# Working through substitutions in a minibinder for a ClpX-type ZB domain protein

The target is a ClpX-type ZB domain-containing protein from Planctomycetota, possibly just one domain of it: MAPMQRNENGQVVISCDFCGTDWDQVRPMIEGHRGSVICLDCVKQAIADESAPPSQYSCTMCIRDQLPTKLKQWEPSPRPPAANPTAIICHDCLQQASQAFHRDNDVPWSKPQ

The starting binder has 72 residues: QNYIPEEDVFELRRAMNRVLRRRGEKGFTLNKLQKIFEKYRDLFDEQLKKRGGKIRSSKEAEEIVEEVLKLV

Folding the sequences together gives this model.
Amino acid sequence: MAPMQRNENGQVVISCDFCGTDWDQVRPMIEGHRGSVICLDCVKQAIADESAPPSQYSCTMCIRDQLPTKLKQWEPSPRPPAANPTAIICHDCLQQASQAFHRDNDVPWSKPQ
Amino acid sequence: QNYIPEEDVFELRRAMNRVLRRRGEKGFTLNKLQKIFEKYRDLFDEQLKKRGGKIRSSKEAEEIVEEVLKLV
């Protein structure tokens, strides 16, 4: 089960769609469309591992459907049990998330390019 | 002391992200959005009070954010 943003005993829990790790207000995370979330650690993995998928896909972060195979994507492998079981991030959203982390002075990370 | 329920903080932070994206600001982490919210917490609280202390829709959350942004 992929617990993204949920209410637990009157508390809101925010978790990365790609690894299931909870936001502790310290670890860096980016919200996309419709409550989707990716953490910095997953962005790092995605930059290293993004690839052309075998078929059209939907991006969790921008919610576009039927994205072409020429648009690189990433999904966790292996997929953690706590993660969203269908989470995929397209290259466009990965670039935006990378730029957001790069521009944040409190995040000790720089975009590779 | 302006106590805003965690659920309302969550909705206002998400609304802030949406509003800023429409204004061309696409580089904000959840962490930075939270810091912005905390900086202007009093203004958010005043807007909530004007609306009966409840956020009834995502559009209403965005209206609150828009009003706060006018003041900063």
């Amino acid at each position: 089960m992929a617990p993204m943003q949920r209410n637990e005993n009157g508390q809101v829990v925010i978790s990365c769609d790609f690894c299931g790790t909870d936001w502790d207000q310290v670890r860096p995370m980016i919200e996309g469309h419709r409550g989707s979330v990716i953490c910095l650690d997953c962005v790092k993995q995605a930059i290293a591992d993004e690839s052309a998928p075998p078929s059209q896909y939907s991006c969790t972060m921008c919610i576009r459907d039927q994205l072409p195979t020429k648009l690189k994507q990433w999904e966790p492998s292996p997929r953690p049990p706590a993660a969203n079981p269908t989470a995929i991030i397209c290259h466009d959203c990965l670039q935006q998330a990378s730029q957001a982390f790069h521009r944040d002075n409190d995040v000790p990370w720089s975009k590779p390019q | 002391q302006n106590y805003i329920p965690e659920e309302d903080v969550f909705e206002l932070r998400r609304a802030m992200n949406r509003v800023l994206r429409r204004r061309g600001e696409k580089g904000f982490t959840l962490n930075k959005l939270q810091k912005i919210f905390e900086k202007y917490r009093d203004l958010f609280d005043e807007q909530l009070k004007k609306r009966g202390g409840k956020i009834r829709s995502s559009k209403e959350a965005e209206e609150i954010v828009e009003e706060v942004l006018k003041l900063v």

The binder's first helix lies along the target's Val12, Ile14, Trp23 and Glu31. The following loop and the start of the second helix meet the target's residues 23 to 31 and its Phe101, Asp104 and Asp106. All structures and binding effects here come from prediction, not measurement.

Each variant is built on, and compared with, the best design so far. Residues belong to the binder unless identified as the target's.

## 1. E6I

Glu6, in the first helix, rests against the target's Gln11 and Val12. What outcome do you predict for E6I?

Complex formation is predicted to be disfavoured. Ile6 keeps only the target's Val12, which suggests that a branched hydrocarbon suits this partly polar spot less well than glutamate.

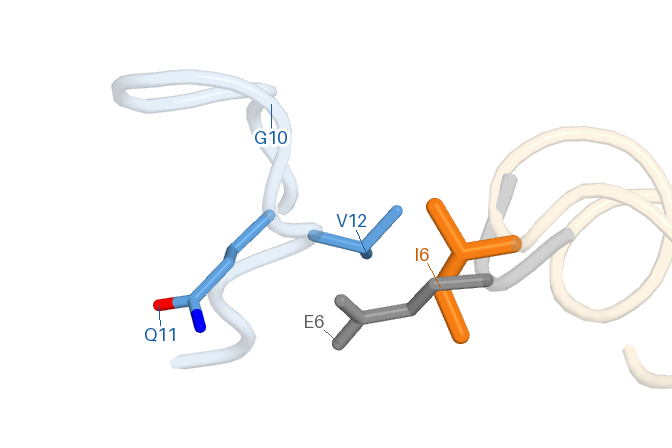
E6I beside the target's Gly10, Gln11 and Val12, with the old side chain gray, the new one orange and target residues blue. The close-ups each come from a single predicted structure, whose polar contacts are dashed; the text counts only contacts that most of the models share.

## 2. E6T

Glu6, against the target's Gln11 and Val12, now gives way to a small polar residue. What happens to binding in the E6T variant?

It likely goes down. Thr6 keeps both neighbours and hydrogen-bonds to the target's Gly10 backbone, though Arg21 loses its bond to the target's Glu31 backbone. Threonine and isoleucine both branch close to the main chain, which helices tend to dislike.

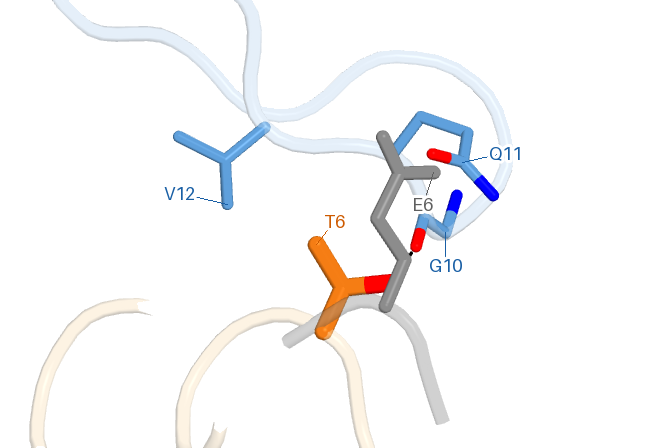
E6T with the target's Gly10, Gln11 and Val12.

## 3. N31I

Asn31, early in the second helix, hydrogen-bonds to the target's Trp23 and to the backbone of its Gln25, Val26, Arg27 and Met29. What verdict would you give N31I?

Unfavourable; predicted binding goes down. Ile31 merely leans on the target's Val26. Its side chain cannot form hydrogen bonds, so the target's loop probably loses an important partner.

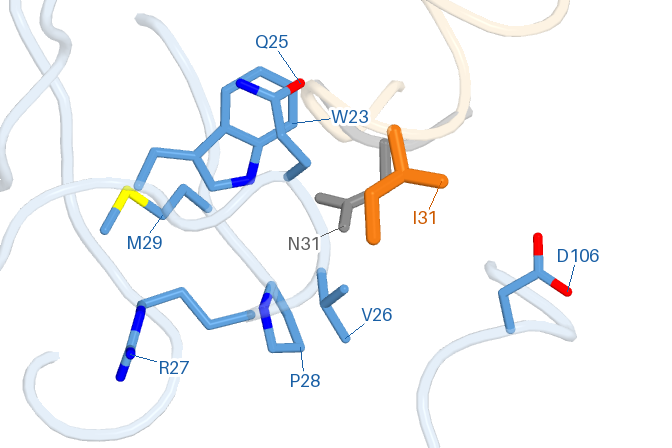
N31I with the target's Trp23, Gln25 to Met29, and Asp106.

## 4. N17D, L30M and N31F

Asn17 hydrogen-bonds to the target's Glu31 backbone, and Asn31 to the target's Trp23 and nearby loop. Leu30 nestles against the target's Trp23, Met29 and Glu31. Is making N17D, L30M and N31F together a neutral change?

No, it is predicted to be detrimental. Met30 reaches further, to the target's Ile14, Ile30 and Val37, but Asp17 and Phe31 lack the hydrogen bonds of the asparagines. Those losses may outweigh the added packing, though the substitutions cannot be judged separately.

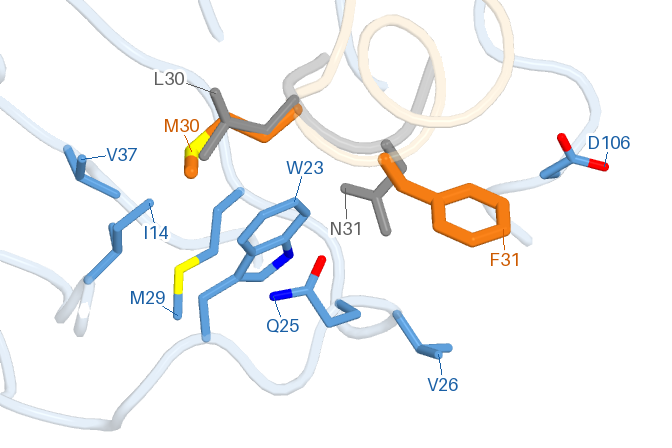
L30M and N31F with target residues including Ile14, Trp23, Val26, Met29 and Val37.

## 5. L30F

Besides touching the target's Trp23, Met29 and Glu31, Leu30 forms a backbone-to-backbone hydrogen bond with that methionine. Would L30F be a step backward?

Yes, predicted binding worsens sharply. Phe30 keeps these contacts and adds the target's Ile14 and Val37, but Asn31 loses its hold on the target's Trp23. The bulky ring may disturb the fit of its neighbour.

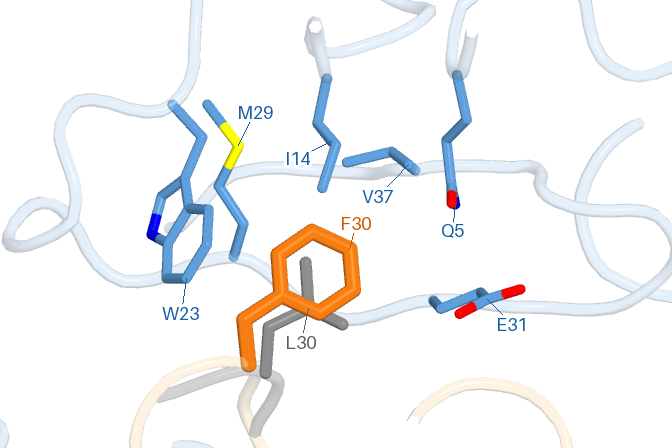
L30F with target residues including Ile14, Trp23, Met29 and Val37.

## 6. V9I, N17Q and F28L

Val9 has no lasting target contact, Asn17 bonds to the target's Glu31 backbone, and Phe28, in the loop, grazes the target's Ile30 and Ala100. Good or bad for binding: V9I, N17Q and F28L together?

Good, according to the prediction, and all three are carried forward. Gln17 keeps the hydrogen bond, while Ile9 and Leu28 stay as peripheral as their predecessors. The contacts neither explain the gain nor single out a substitution.

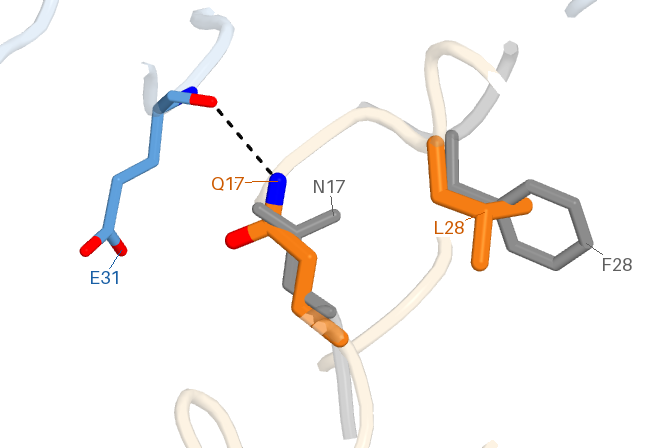
N17Q and F28L with the target's Glu31.

## 7. R14L

Arg14, in the first helix, forms a salt bridge with the target's Glu31. What do you expect R14L to do to complex formation?

It is predicted to be disfavoured. Leu14 only brushes the target's Gly32 and His33. Arg13 takes over the salt bridge but leaves the target's Trp23, so replacing the lost charge seems to carry its own cost.

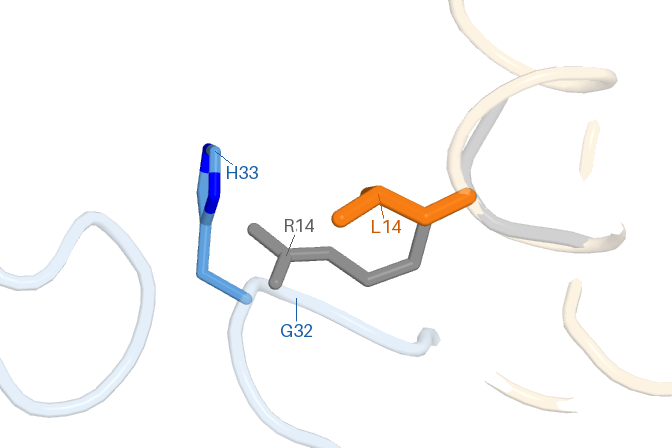
R14L near the target's Gly32 and His33, with the old binder laid onto the new pose.

## 8. N31V

Asn31 still hydrogen-bonds to the target's Trp23 and the backbone of the adjoining loop. What happens to binding in the N31V variant?

It likely drops steeply. Val31, like isoleucine, touches only the target's Val26. Valine is close to asparagine in size, so the missing amide is the likelier cause.

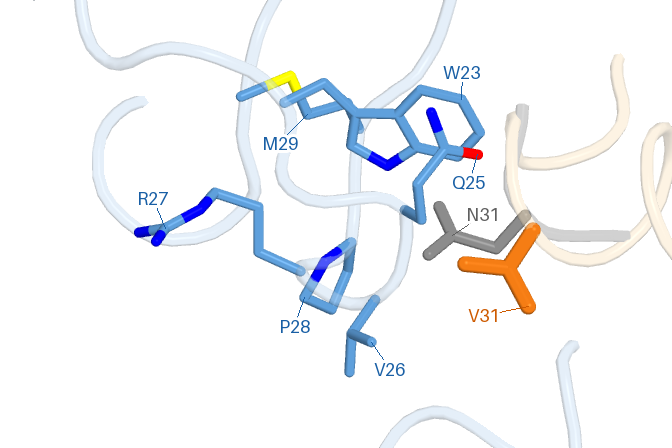
N31V with the target's Trp23 and Gln25 to Met29.

## 9. E7V, R13W and N31L

Glu7 skims the target's Asn7, Gly10 and Val12, Arg13 lies against the target's Trp23, and Asn31 holds its hydrogen-bond network. What verdict would you give E7V, R13W and N31L together?

Strongly unfavourable; predicted binding falls. Val7 meets the target's Val12 and Trp13 its Ile14 and Trp23, while Leu31 touches only the target's Asp106. The lost network is a plausible cause, though the other substitutions may contribute.

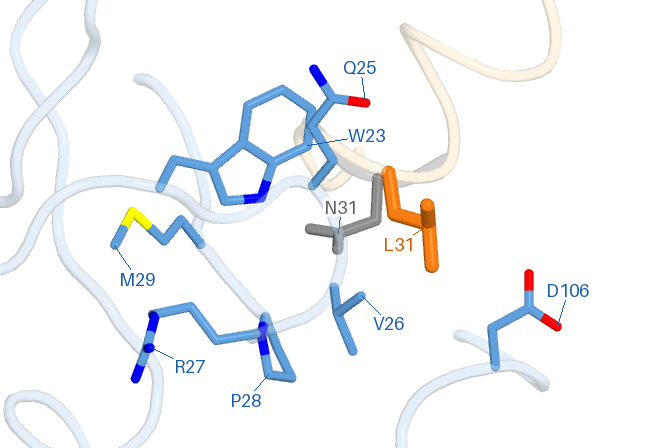
N31L with the target's Trp23, Gln25 to Met29, and Asp106.

## 10. Q17V, L30R and Q34L

Gln17 bonds to the target's Glu31 backbone, Leu30 sits against its Trp23, Met29 and Glu31, and Gln34 against its Trp23 and Gln25. Is the combination of Q17V, L30R and Q34L neutral?

No, it is predicted to be highly detrimental, and no reliable bound arrangement emerges. Valine cannot supply glutamine's hydrogen bond, and arginine brings charge to a largely hydrophobic patch, but either explanation is conjecture.

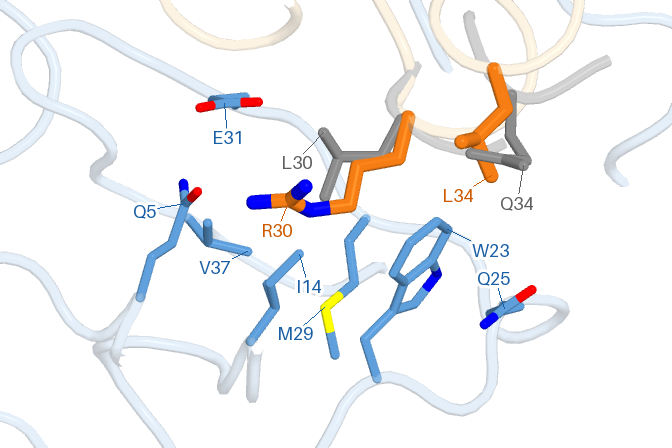
L30R and Q34L with target residues including Ile14, Trp23, Gln25 and Met29.

## 11. L30I, K32E and Q34Y

Leu30 and Gln34 both touch the target's Trp23, and Lys32 lies just within reach of its Asp104. Would L30I, K32E and Q34Y together be a step backward?

Yes, modelled binding worsens greatly. Ile30 contacts more of the target and Tyr34 stays on the target's Trp23, but Gln17 loses its hydrogen bond. Glu32 also puts negative charge beside the target's Asp104, so repulsion may be part of the cause.

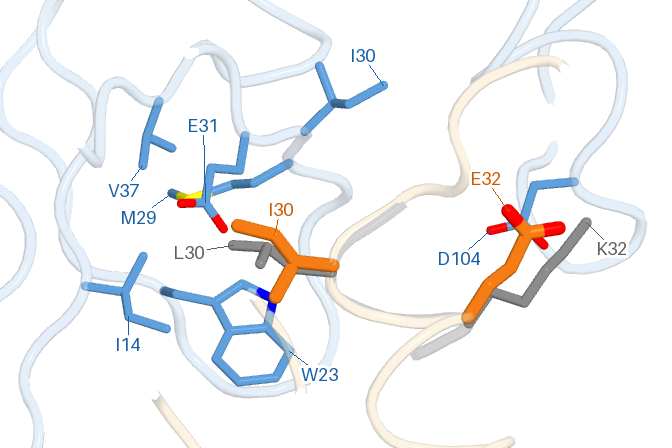
L30I and K32E with target residues including Trp23, Met29, Val37 and Asp104.

## 12. K32P

Lys32, in the second helix, has only a glancing contact with the target's Asp104. Good or bad for binding: K32P?

Very bad, by prediction; the binder finds no convincing placement. Proline removes a positive charge near an acidic patch and constrains the backbone, possibly unsettling the neighbouring Leu30 and Asn31.

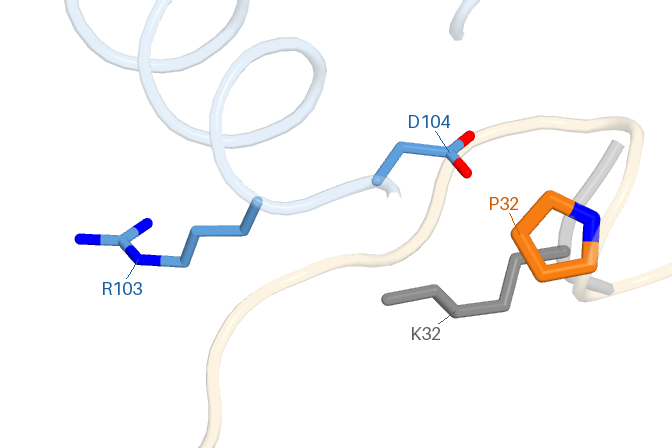
K32P with the target's Arg103 and Asp104.

## 13. E6S, E7S and T29Y

Glu6 touches the target's Gln11, and Glu7 makes only light contacts. Thr29, in the loop, fits against the target's Ile30, Phe101 and Asp104, hydrogen-bonding to the aspartate. What outcome do you predict for E6S, E7S and T29Y together?

Complex formation is predicted to be strongly disfavoured, with no trustworthy model of the complex. Tyrosine may be too large for threonine's place, but its effect is not isolated from that of the serines.

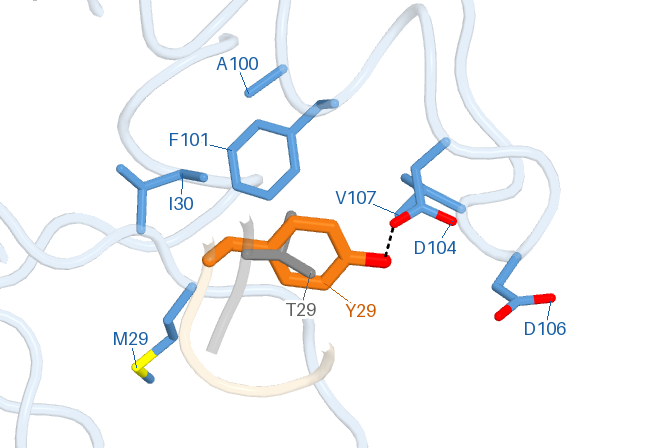
T29Y with target residues including Ile30, Phe101 and Asp104.

## 14. T29E, N31I and Q34H

Thr29 bonds to the target's Asp104, Asn31 to its Trp23 and loop backbone, and Gln34 rests on its Trp23 and Gln25. What happens to binding with T29E, N31I and Q34H?

It likely falls a long way, and the binder's position becomes uncertain. N31I was already unfavourable alone, and a glutamate near the target's Asp104 could add repulsion.

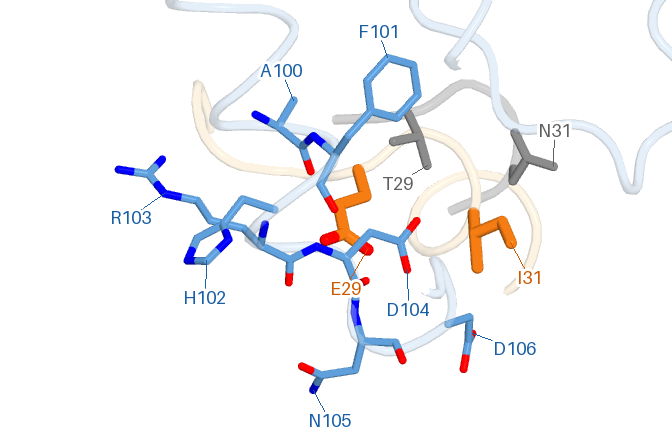
N31I and T29E near the target's Ala100 to Asp106, with the variant laid onto the earlier design's pose.

## 15. F10W

Phe10, in the first helix, lies against the target's Gln5, Val12 and Ile14. What verdict would you give F10W?

Favourable; predicted binding goes up, and F10W is carried forward. Trp10 touches the target's Gln5 and Val12 and hydrogen-bonds to the glutamine, while Glu6 gains a bond to the target's Val12 backbone. Although a few packing contacts lapse, a large ring with a hydrogen-bond donor seems to suit this mixed surface.

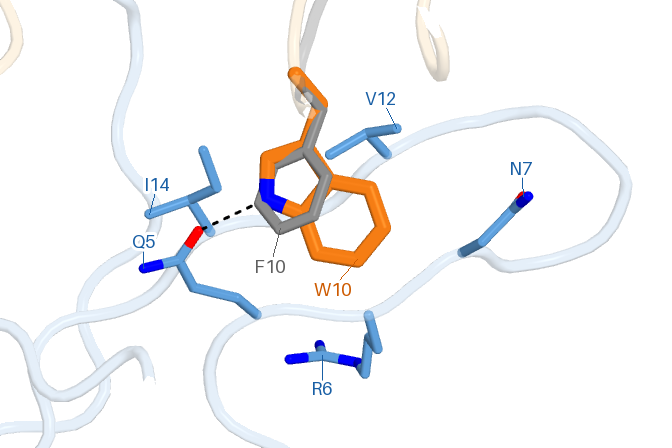
F10W with the target's Gln5, Arg6, Asn7, Val12 and Ile14.

## 16. R21M

Arg21, in the first helix, now only grazes the target's Glu31. Is R21M a neutral change?

No, it is predicted to be detrimental. Met21 makes no lasting target contact. Arginine's charge may attract the target's Glu31 even without close packing.

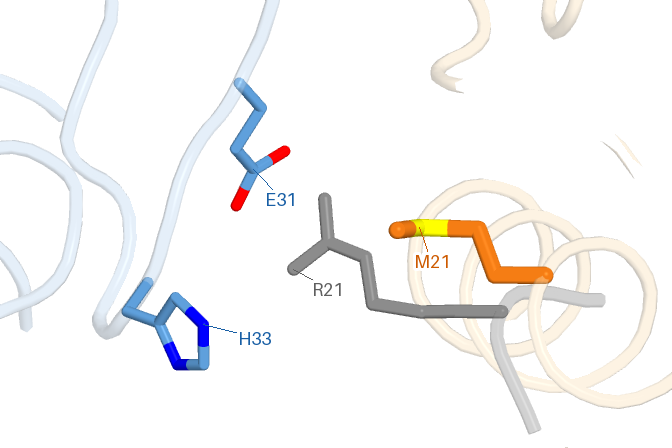
R21M with the target's Glu31 and His33.

## 17. E7N, W10F and Q34E

Glu7 hydrogen-bonds to the target's Asn7, Trp10 to its Gln5, and Gln34 touches its Trp23. Would E7N, W10F and Q34E together be a step backward?

Yes, predicted binding worsens markedly. The hydrogen bonds at positions 7 and 10 disappear, and although Glu34 stays on the target's Trp23, Asn31 loses its bonds to the target's Arg27 and Met29 backbone. Undoing F10W probably accounts for only part of the drop.

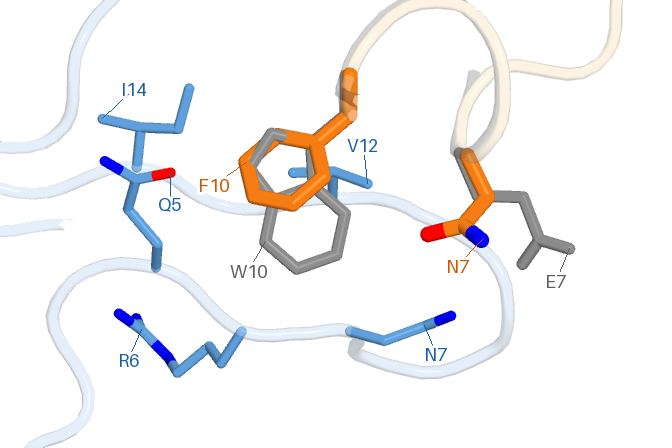
W10F and E7N with the target's Gln5, Arg6, Asn7, Val12 and Ile14.

## 18. E7S

The same Glu7, bonded to the target's Asn7, is now changed alone. Good or bad for binding: E7S?

Neither, as far as the prediction can tell, and Glu7 stays. Ser7 only skims the target's Asn7 and Val12, so the lost hydrogen bond appears to be worth little.

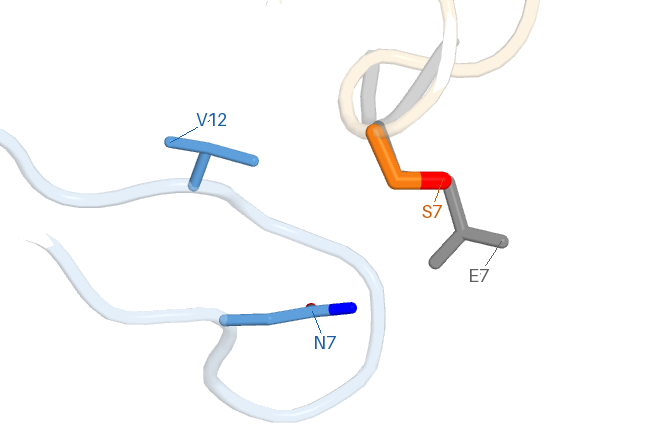
E7S with the target's Asn7 and Val12.

## 19. K26E

Lys26, in the loop, lightly touches the target's Arg103. What do you expect K26E to do to complex formation?

It is predicted to be favoured, and K26E is kept. Glu26 forms a salt bridge with the target's Arg103 and a hydrogen bond to its Gln99. The charge reversal probably turns repulsion into attraction.

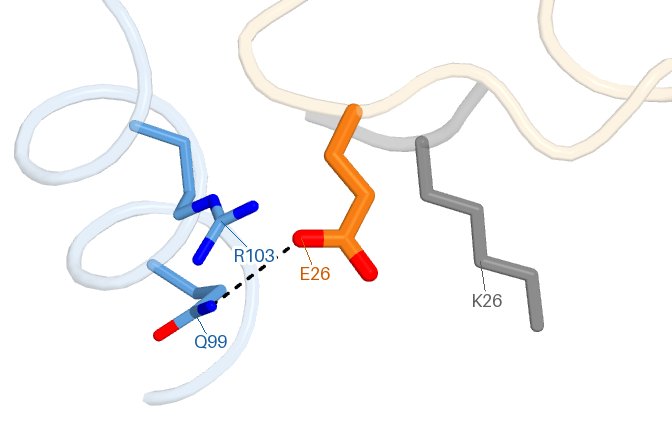
K26E with the target's Gln99 and Arg103, the old binder laid onto the new pose.

## The resulting design

The best design overall carries V9I, F10W, N17Q, K26E and F28L, and is predicted to bind far better than the start: QNYIPEEDIWELRRAMQRVLRRRGEEGLTLNKLQKIFEKYRDLFDEQLKKRGGKIRSSKEAEEIVEEVLKLV

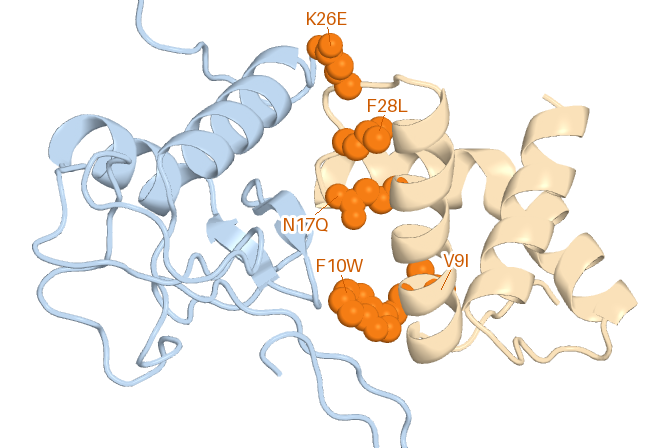
The whole final complex, with the target pale blue, the binder pale orange and side chains that differ from the start as orange spheres.

## What this target wants

The predictions favour a core of Thr29, Leu30 and Asn31. Asparagine's amide ties together the target's Trp23 and loop backbone, and every variant with a hydrophobic residue there fares worse. Leucine suits the target's Trp23 and Met29; replacements that touch more surface bring no predicted gain. Threonine offers a small hydroxyl to the target's Asp104, though it is never changed alone.

Along the first helix, they favour glutamate at position 6, an amide at 17 for the target's Glu31 backbone, and tryptophan at 10, which finally lies on the target's Pro3, Val12 and Ile14. Position 7 tolerates serine.

They also favour complementary charges: arginines at 14 and 21 near the target's Glu31, and glutamate at 26 facing its Arg103. Lys35, never varied, pairs with the target's Asp106. They argue against proline at 32, against trading hydrogen bonds for hydrophobic bulk and, more tentatively, against acidic residues beside the target's Asp104.